Client: The target is a glyoxalase from Rhodococcus, with this sequence: MSHFPGLSHVAVTVSDVAASTEWYSRLFDASPVLDEDEESGNYHHTVFALDGGMLFGLHTHGDAQVSGAFDEKRTGVDHIAFGCTQDDLASWVSTLDRLGIAHSGIEHAHYGSGISFRDPDNIALEFFAAPA

The starting minibinder is: SPNYTPEERAERIKELRIAILVHQYRLNDLARHAKNGKMSKKQKERAARITAMLEAAQAELREVQQ

This is the structural model for those sequences.
């Protein structure tokens, strides 16, 4: 193996798993591949399969969960970007508009272009396209 | 053993690959939630059930790909 492996999965903690499952199902245009309470009943996992076999998880932690919306200025994850092509960006703007999701519009720079938006817990999300 | 069309075989392969990833995710997460690196008896029993599902999916994938 001559390079570091890519991501297998990422999971985010959400405040309302039913609402977030619905929101991400609409965004991904897909149903979850896993949607279950952990056997102890203390936490829940909803999982989506993204392109290329990557999994995206929504987790709760029951009584152990720390409340509060996401803030990228808190030490931790700053944002999550979904990769696409430059040609796809207009379609993603149209999708976000149709879903009623506020967003930055397409922002261009010499290194690429992006669309920034937020999930129901204010988690910072992005579509990103490298230069053509 | 099933008589799949090429399209049905491709679809089943995708389903099985997703199922394998899901069961691996479940086992990994169960291990991460083990207190002090030790699973309880209930956690071990759940892990055994998920392992059986994983092995069954892997076995079916090998059969379908032949």
């Amino acid at each position: 193996m001559s390079h570091f492996p890519g991501l297998s999965h990422v999971a985010v903690t959400v405040s309302d798993v039913a609402a977030s499952t619905e929101w991400y199902s609409r965004l991904f245009d897909a149903s979850p591949v896993l949607d279950e309470d952990e056997e102890s009943g203390n936490y829940h996992h909803t999982v989506f399969a993204l392109d290329g076999g990557m999994l995206f998880g929504l987790h709760t932690h029951g009584d152990a969960q720390v409340s509060g919306a996401f803030d990228e200025k808190r030490t931790g994850v700053d944002h999550i970007a979904f990769g696409c092509t430059q040609d796809d960006l207009a379609s993603w703007v149209s999708t976000l508009d149709r879903l009623g999701i506020a967003h930055s519009g397409i922002e261009h720079a010499h290194y690429g272009s992006g669309i920034s938006f937020r999930d129901p817990d204010n988690i910072a999300l992005e579509f990103f396209a490298a230069p053509a | 053993s099933p008589n799949y069309t090429p399209e049905e075989r491709a679809e089943r392969i995708k389903e099985l690959r997703i199922a394998i990833l899901v069961h691996q995710y479940r086992l990994n997460d169960l291990a991460r939630h083990a207190k002090n690196g030790k699973m309880s008896k209930k956690q071990k029993e759940r892990a055994a059930r998920i392992t059986a599902m994983l092995e069954a999916a892997q076995a079916e994938l090998r059969e379908v790909q032949q």

Consultant: The structures and binding outcomes discussed here are all computed, and none comes from a measurement.

Client: The first round combines L21->K, Y25->H and R26->S in the binder's first helix. What happens?

Consultant: Together they are predicted to weaken binding greatly. In the parent, which here is the starting design, L21 rests against the target's G53. Y25 lies on the target's strand residues H9, V47, L55 and H59, and hydrogen bonds to H59. R26 leans on the target's L34 and forms a salt bridge with its E36. The variant has no reliable placement on the target. Histidine may be too short to replace the tyrosine, and serine offers neither arginine's reach nor its charge, but the three effects cannot be separated.

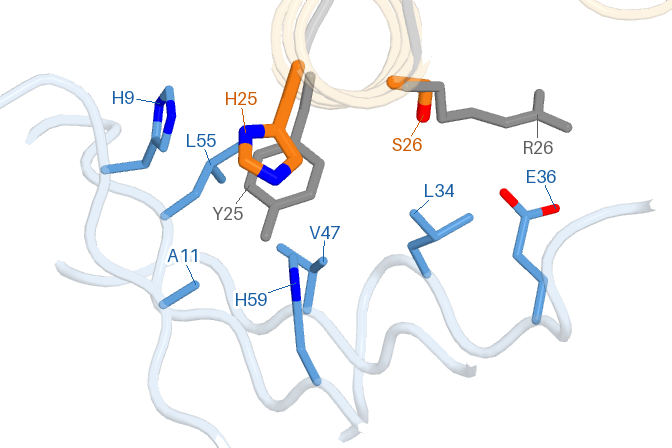
Y25->H and R26->S laid onto the parent's pose, with old side chains in gray, new ones in orange and target residues, including H9, L34, E36, V47, L55 and H59, in blue. The close-ups each come from a single predicted structure, whose polar contacts are dashed; some don't hold up in repeat predictions, and the text doesn't count them.

Client: What about Q43->A, in the second helix?

Consultant: Predicted binding stays about the same. The binder's Q43 has no consistent contact with the target, and alanine only grazes the target's loop residue S40. The glutamine seems to contribute little here, and the parent stays.

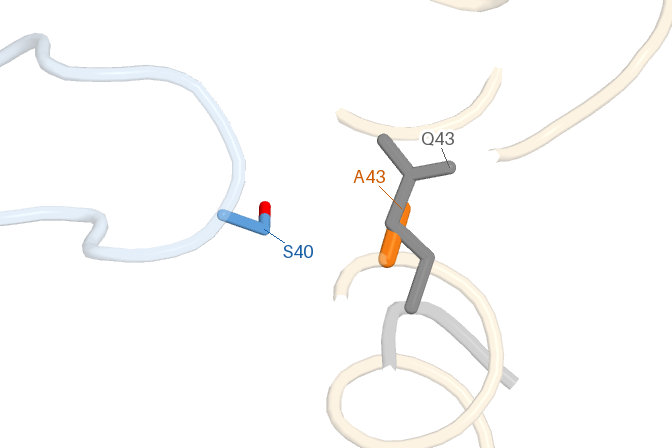
Q43->A beside the target's S40.

Client: How do R26->Y, K42->N and R46->M do together?

Consultant: This set is predicted to weaken binding, so it is dropped. The parent's R26, on the first helix, and R46, on the second, both form salt bridges with the target's E36. R46 also lies against the target's E38 and E39, while K42 just brushes E39. The variant's position is uncertain, leaving no new contacts to read. Removing three positive charges beside an acidic patch is a plausible cause, though no one mutation can be blamed.

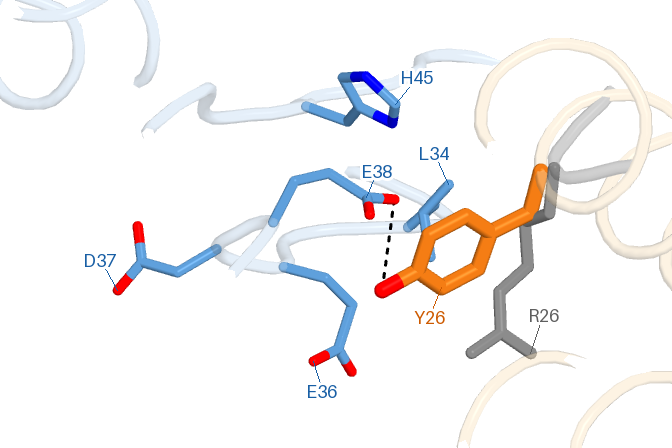
R26->Y with the target's L34, E36, D37, E38 and H45.

Client: And K42->S by itself?

Consultant: It makes no real difference to predicted binding and is not kept. Serine, like the lysine, makes only glancing contact with the target's E39. That suggests the charge at binder position 42 is dispensable, and that the previous loss has more to do with the arginine replacements.

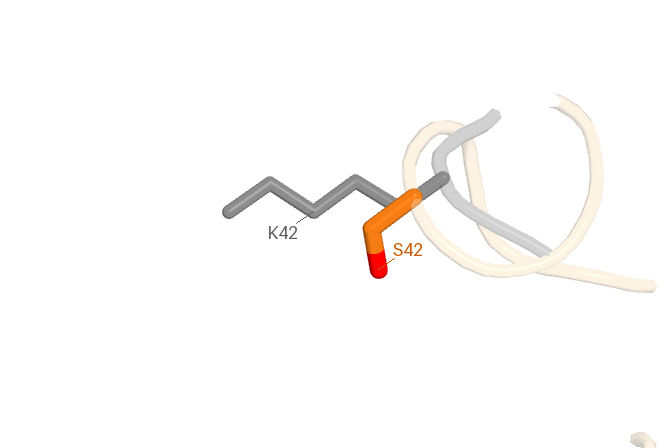
K42->S, with no target residue near enough to be drawn.

Client: What does I18->D do, earlier in the first helix?

Consultant: It is predicted to weaken binding, and the parent stands. The binder's I18 sits against V33 on a target strand, one hydrophobic side chain covering another. With aspartate, the binder has no dependable pose. The likely reason is that a short, charged group gives up this nonpolar contact and is costly to shield from water.

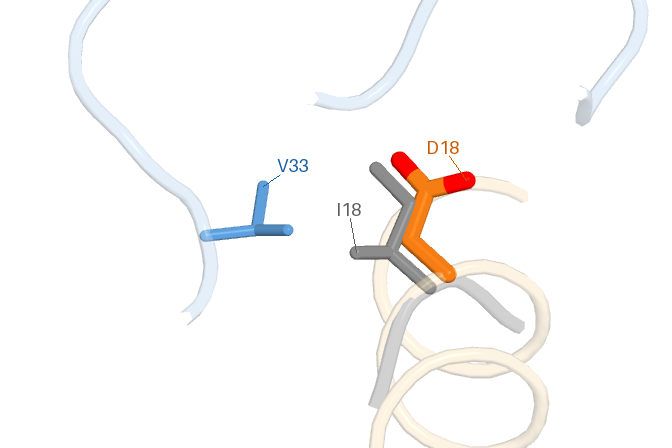
I18->D next to the target's V33.

Client: Suppose the first helix takes Y25->P, R26->L and L30->F.

Consultant: The prediction is a severe weakening of binding, so none is carried forward. Proline takes away the ring that covers the target's strands and its hydrogen bond to H59. Leucine cannot form the salt bridge with the target's E36, and phenylalanine adds bulk where the binder's L30 only skims the target's E38. No convincing complex emerges. Proline also lacks the backbone NH that a helix needs, so it may distort the binding helix, but this round does not isolate its effect.

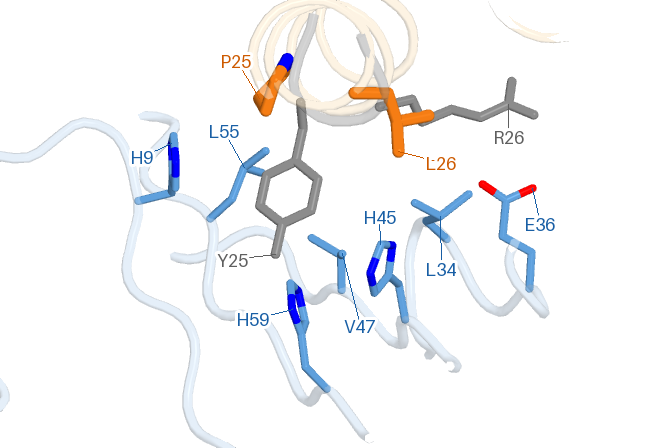
Y25->P and R26->L laid onto the parent's pose, with target residues including H9, L34, E36, H45, V47, L55 and H59.

Client: What comes of K42->G?

Consultant: Binding is predicted to be essentially unchanged. The lysine's faint contact with the target's E39 disappears, and glycine makes no lasting contact of its own. As with serine, the inference is that this second-helix side chain does little for the interface. The parent is retained.

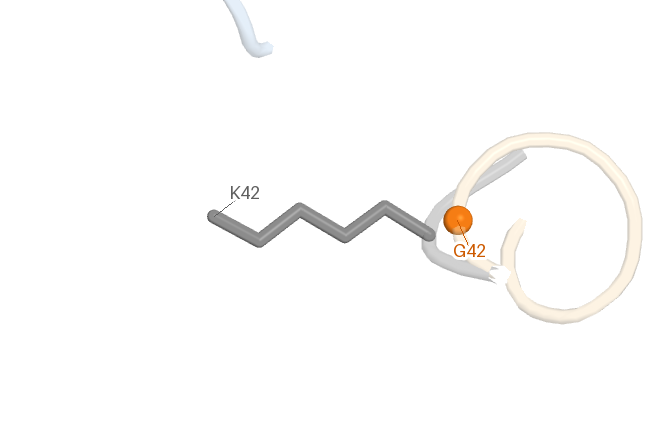
K42->G, with no target residue close enough to show.

Client: How does V22->F fare?

Consultant: This single mutation is predicted to weaken binding sharply and is discarded. The binder's V22, on the first helix, nestles against the target's V33 and L34. With phenylalanine, the binder cannot be placed with confidence. Both side chains are hydrophobic, so size is the probable issue: the ring may not fit where valine does, and could hold the helix away from the strand.

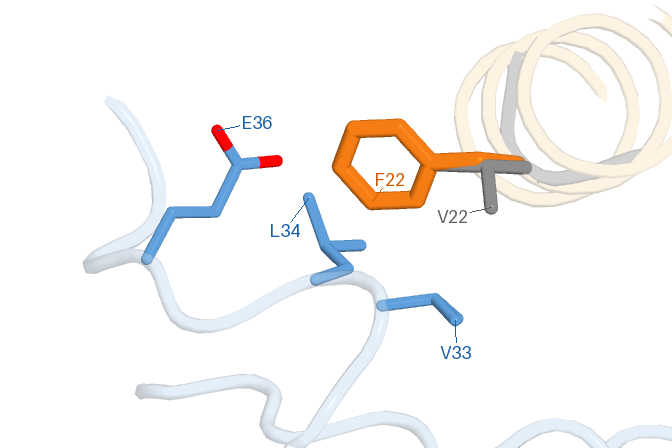
V22->F laid onto the parent's pose, near the target's V33, L34 and E36.

Client: What about R49->E, a charge reversal in the second helix?

Consultant: It is predicted to strengthen binding greatly, and the variant becomes the parent. The binder's R49 forms a salt bridge with the target's E39, whereas glutamate has no persistent target contact. Elsewhere, the binder's Y25 gains contact with the target's H45, D29 with Y43, and L30 with E38, while L21 loosens against G53. Perhaps releasing the salt bridge lets the first helix settle better, but the contacts at position 49 do not explain the gain.

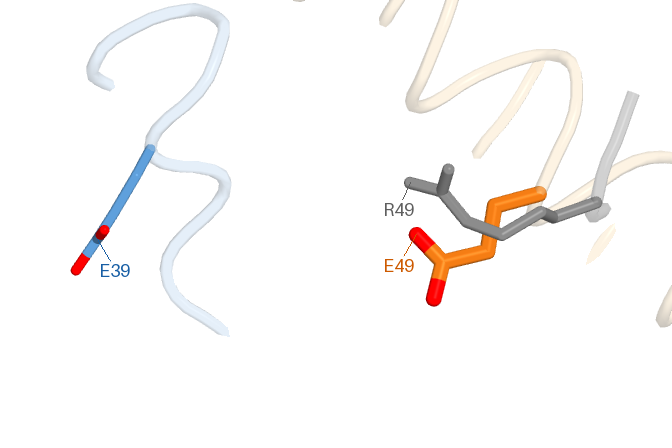
R49->E with the target's E39.

Client: On that parent, what does H33->Y do?

Consultant: Tyrosine is predicted to strengthen binding, and it is carried forward along with E49. The binder's H33, near the end of the first helix, lies against Y43 in a target loop. Tyrosine keeps that contact, extends to the target's H61 and hydrogen bonds to its H59. The longer aromatic side chain seems to suit this spot, with a ring to lie against other rings and a hydroxyl that can reach a histidine.

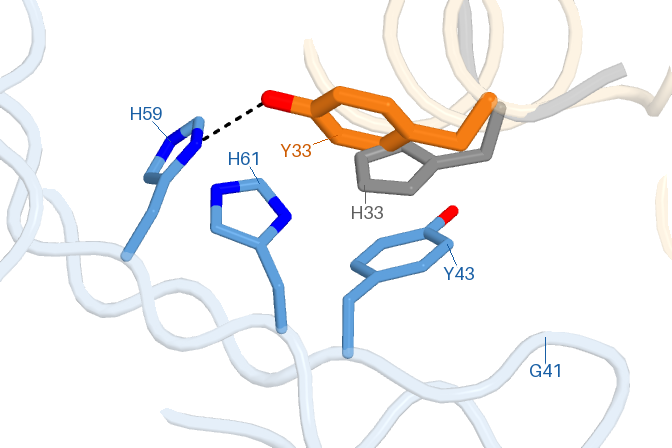
H33->Y among the target's G41, Y43, H59 and H61.

Client: What happens with V22->F, L30->F and R46->P together?

Consultant: They are predicted to weaken binding by a wide margin, and the parent is unchanged. In that parent, V22 meets the target's V33 and L34, while L30 touches its E38 and has a backbone hydrogen bond with its Y43. The binder's R46 forms salt bridges with E36 and E38 and rests on S40. The variant has no trustworthy pose. V22->F alone causes a large predicted loss in the starting design, so it could be sufficient here. A proline in the second helix may add to the damage, and the effect of F30 remains unknown.

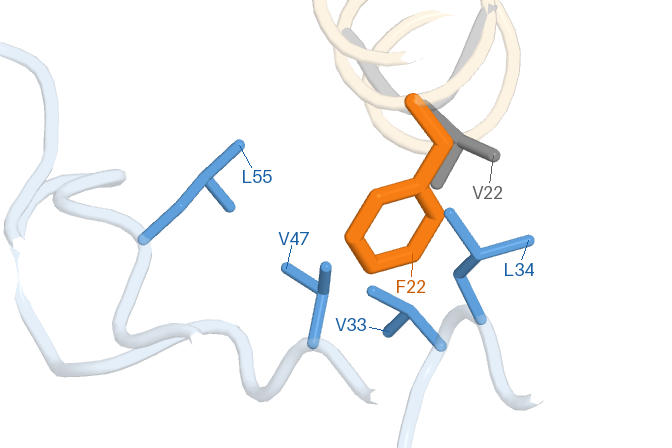
V22->F laid onto the parent's pose, with the target's V33, L34, V47 and L55.

Client: And L21->K alone?

Consultant: Predicted binding holds roughly level, so the mutation is not adopted in this round. The parent's L21 only lightly meets the target's G53 and L55, and lysine instead hydrogen bonds to the backbone of G53. This looks like an even trade of a weak nonpolar contact for a polar one. It also points toward Y25->H or R26->S as the trouble in the first round, although the parent differs.

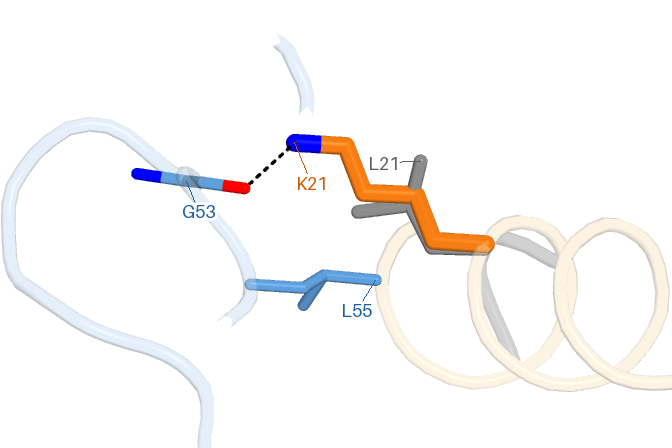
L21->K near the target's G53 and L55.

Client: What about its neighbor, with I20->V?

Consultant: No appreciable change in binding is predicted. Neither isoleucine nor valine at this first-helix position keeps in contact with the target, so trimming one carbon presumably leaves the interface as it is. The parent keeps I20.

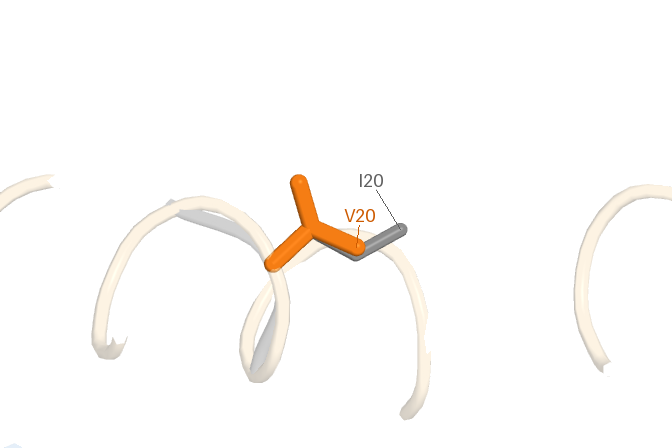
I20->V, with no target residue within drawing distance.

Client: How about K35->P, in the loop between the binder's helices?

Consultant: This is predicted to be about neutral for binding and is not kept. Neither residue has a regular contact with the target. Loops often accommodate proline more readily than helices do, which may be why it is tolerated here.

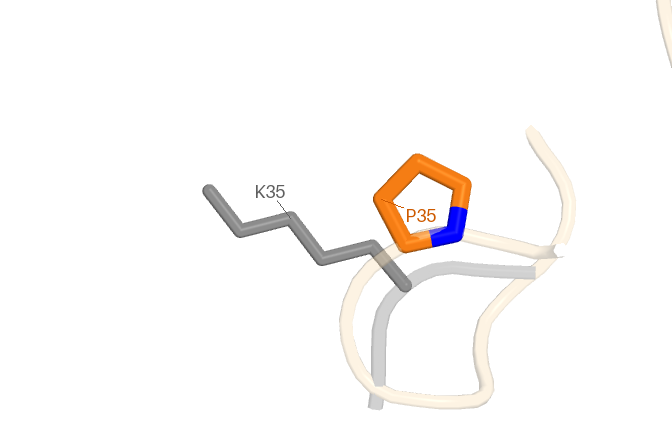
K35->P, with no target residue near enough to appear.

Client: And if K35->P is combined with Q43->A and A52->G?

Consultant: The three leave predicted binding much where it is, so the parent stays. Binder position 35 in the loop and position 52 in the second helix have no sustained target contact before or after. Q43 does rest on the target's S40 in this parent, and alanine reduces that to a graze. That contact appears to be worth little.

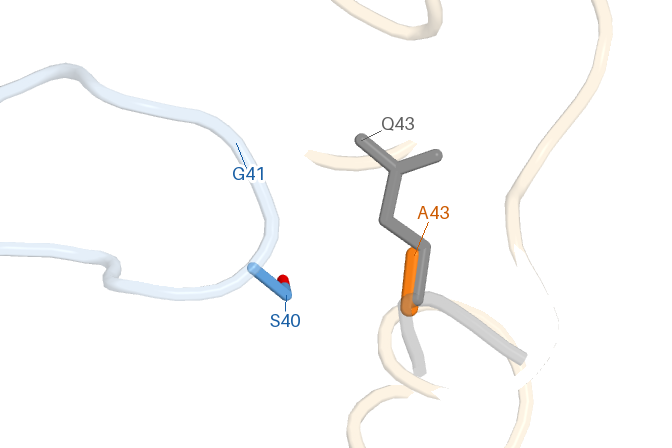
Q43->A by the target's S40 and G41.

Client: What is the result of L21->K, M39->L and R46->K?

Consultant: The combination is predicted to strengthen binding, and all three are carried forward. K21 again replaces leucine's light contacts with a hydrogen bond to the backbone of the target's G53. Binder position 39, in the loop, stays clear of the target as either methionine or leucine. R46 pairs with the target's E36 and E38, whereas K46 forms a salt bridge with E39 instead.

Nearby, the binder's R26 now also lies against E36, and its Q43 hydrogen bonds to E38. The binder's L30 loses its packing against E38, and K42 and Q43 lose theirs against S40. Lysine at 46 may allow a better arrangement along the acidic loop. Since L21->K alone is neutral on the same parent, the gain probably needs at least one of the other two mutations, but neither is isolated.

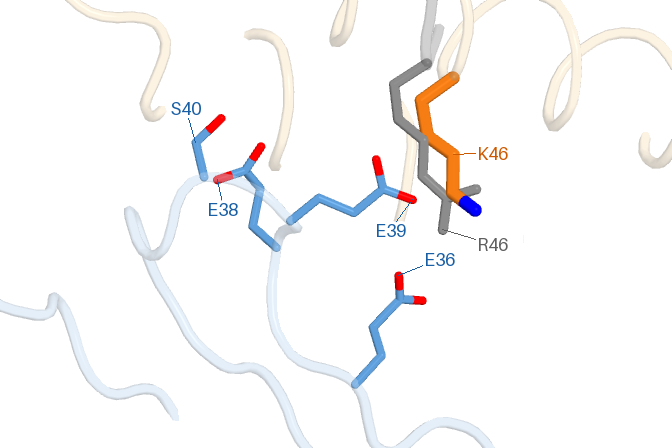
R46->K with the target's E36, E38, E39 and S40.

Client: Which design is best overall?

Consultant: It is the one carrying L21->K, H33->Y, M39->L, R46->K and R49->E. It is predicted to bind far more strongly than the starting design, and its interface is modelled with confidence.

Its sequence is: SPNYTPEERAERIKELRIAIKVHQYRLNDLARYAKNGKLSKKQKEKAAEITAMLEAAQAELREVQQ

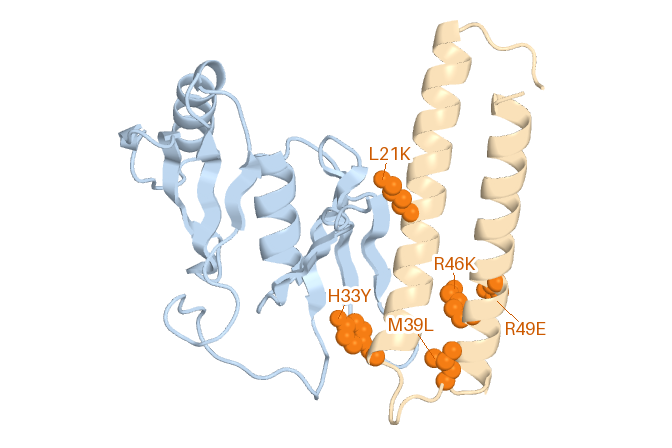
The whole final complex, with the target in pale blue, the binder in pale orange and side chains that differ from the start as orange spheres.

Client: So what does this target want from a binder?

Consultant: The predictions favor a helix laid across the target's strands. It needs a hydrophobic side chain at binder position 18 against the target's V33, and a compact one at 22 against V33 and L34. The binder's Y25 covers the target's H9, H45, V47, L55 and H59, though it is never changed alone. Tyrosine is favored over histidine at 33, where it meets the target's Y43 and H61 and joins Y25 in hydrogen bonding to H59. The binder's D29 adds a hydrogen bond to H45, and position 21 accepts leucine or lysine beside G53.

Along the target's acidic stretch, the predictions favor selective placement of positive charge: the best design pairs R26 with E36 and K46 with E39, yet glutamate does far better than arginine at 49. Binder positions 20, 35, 42, 43 and 52 tolerate the substitutions tried. The predictions argue against aspartate at 18 and a bulky ring at 22. Less directly, since those mutations come in groups, they also argue against replacing Y25, removing the charge at 26 or 46, and putting proline inside either helix.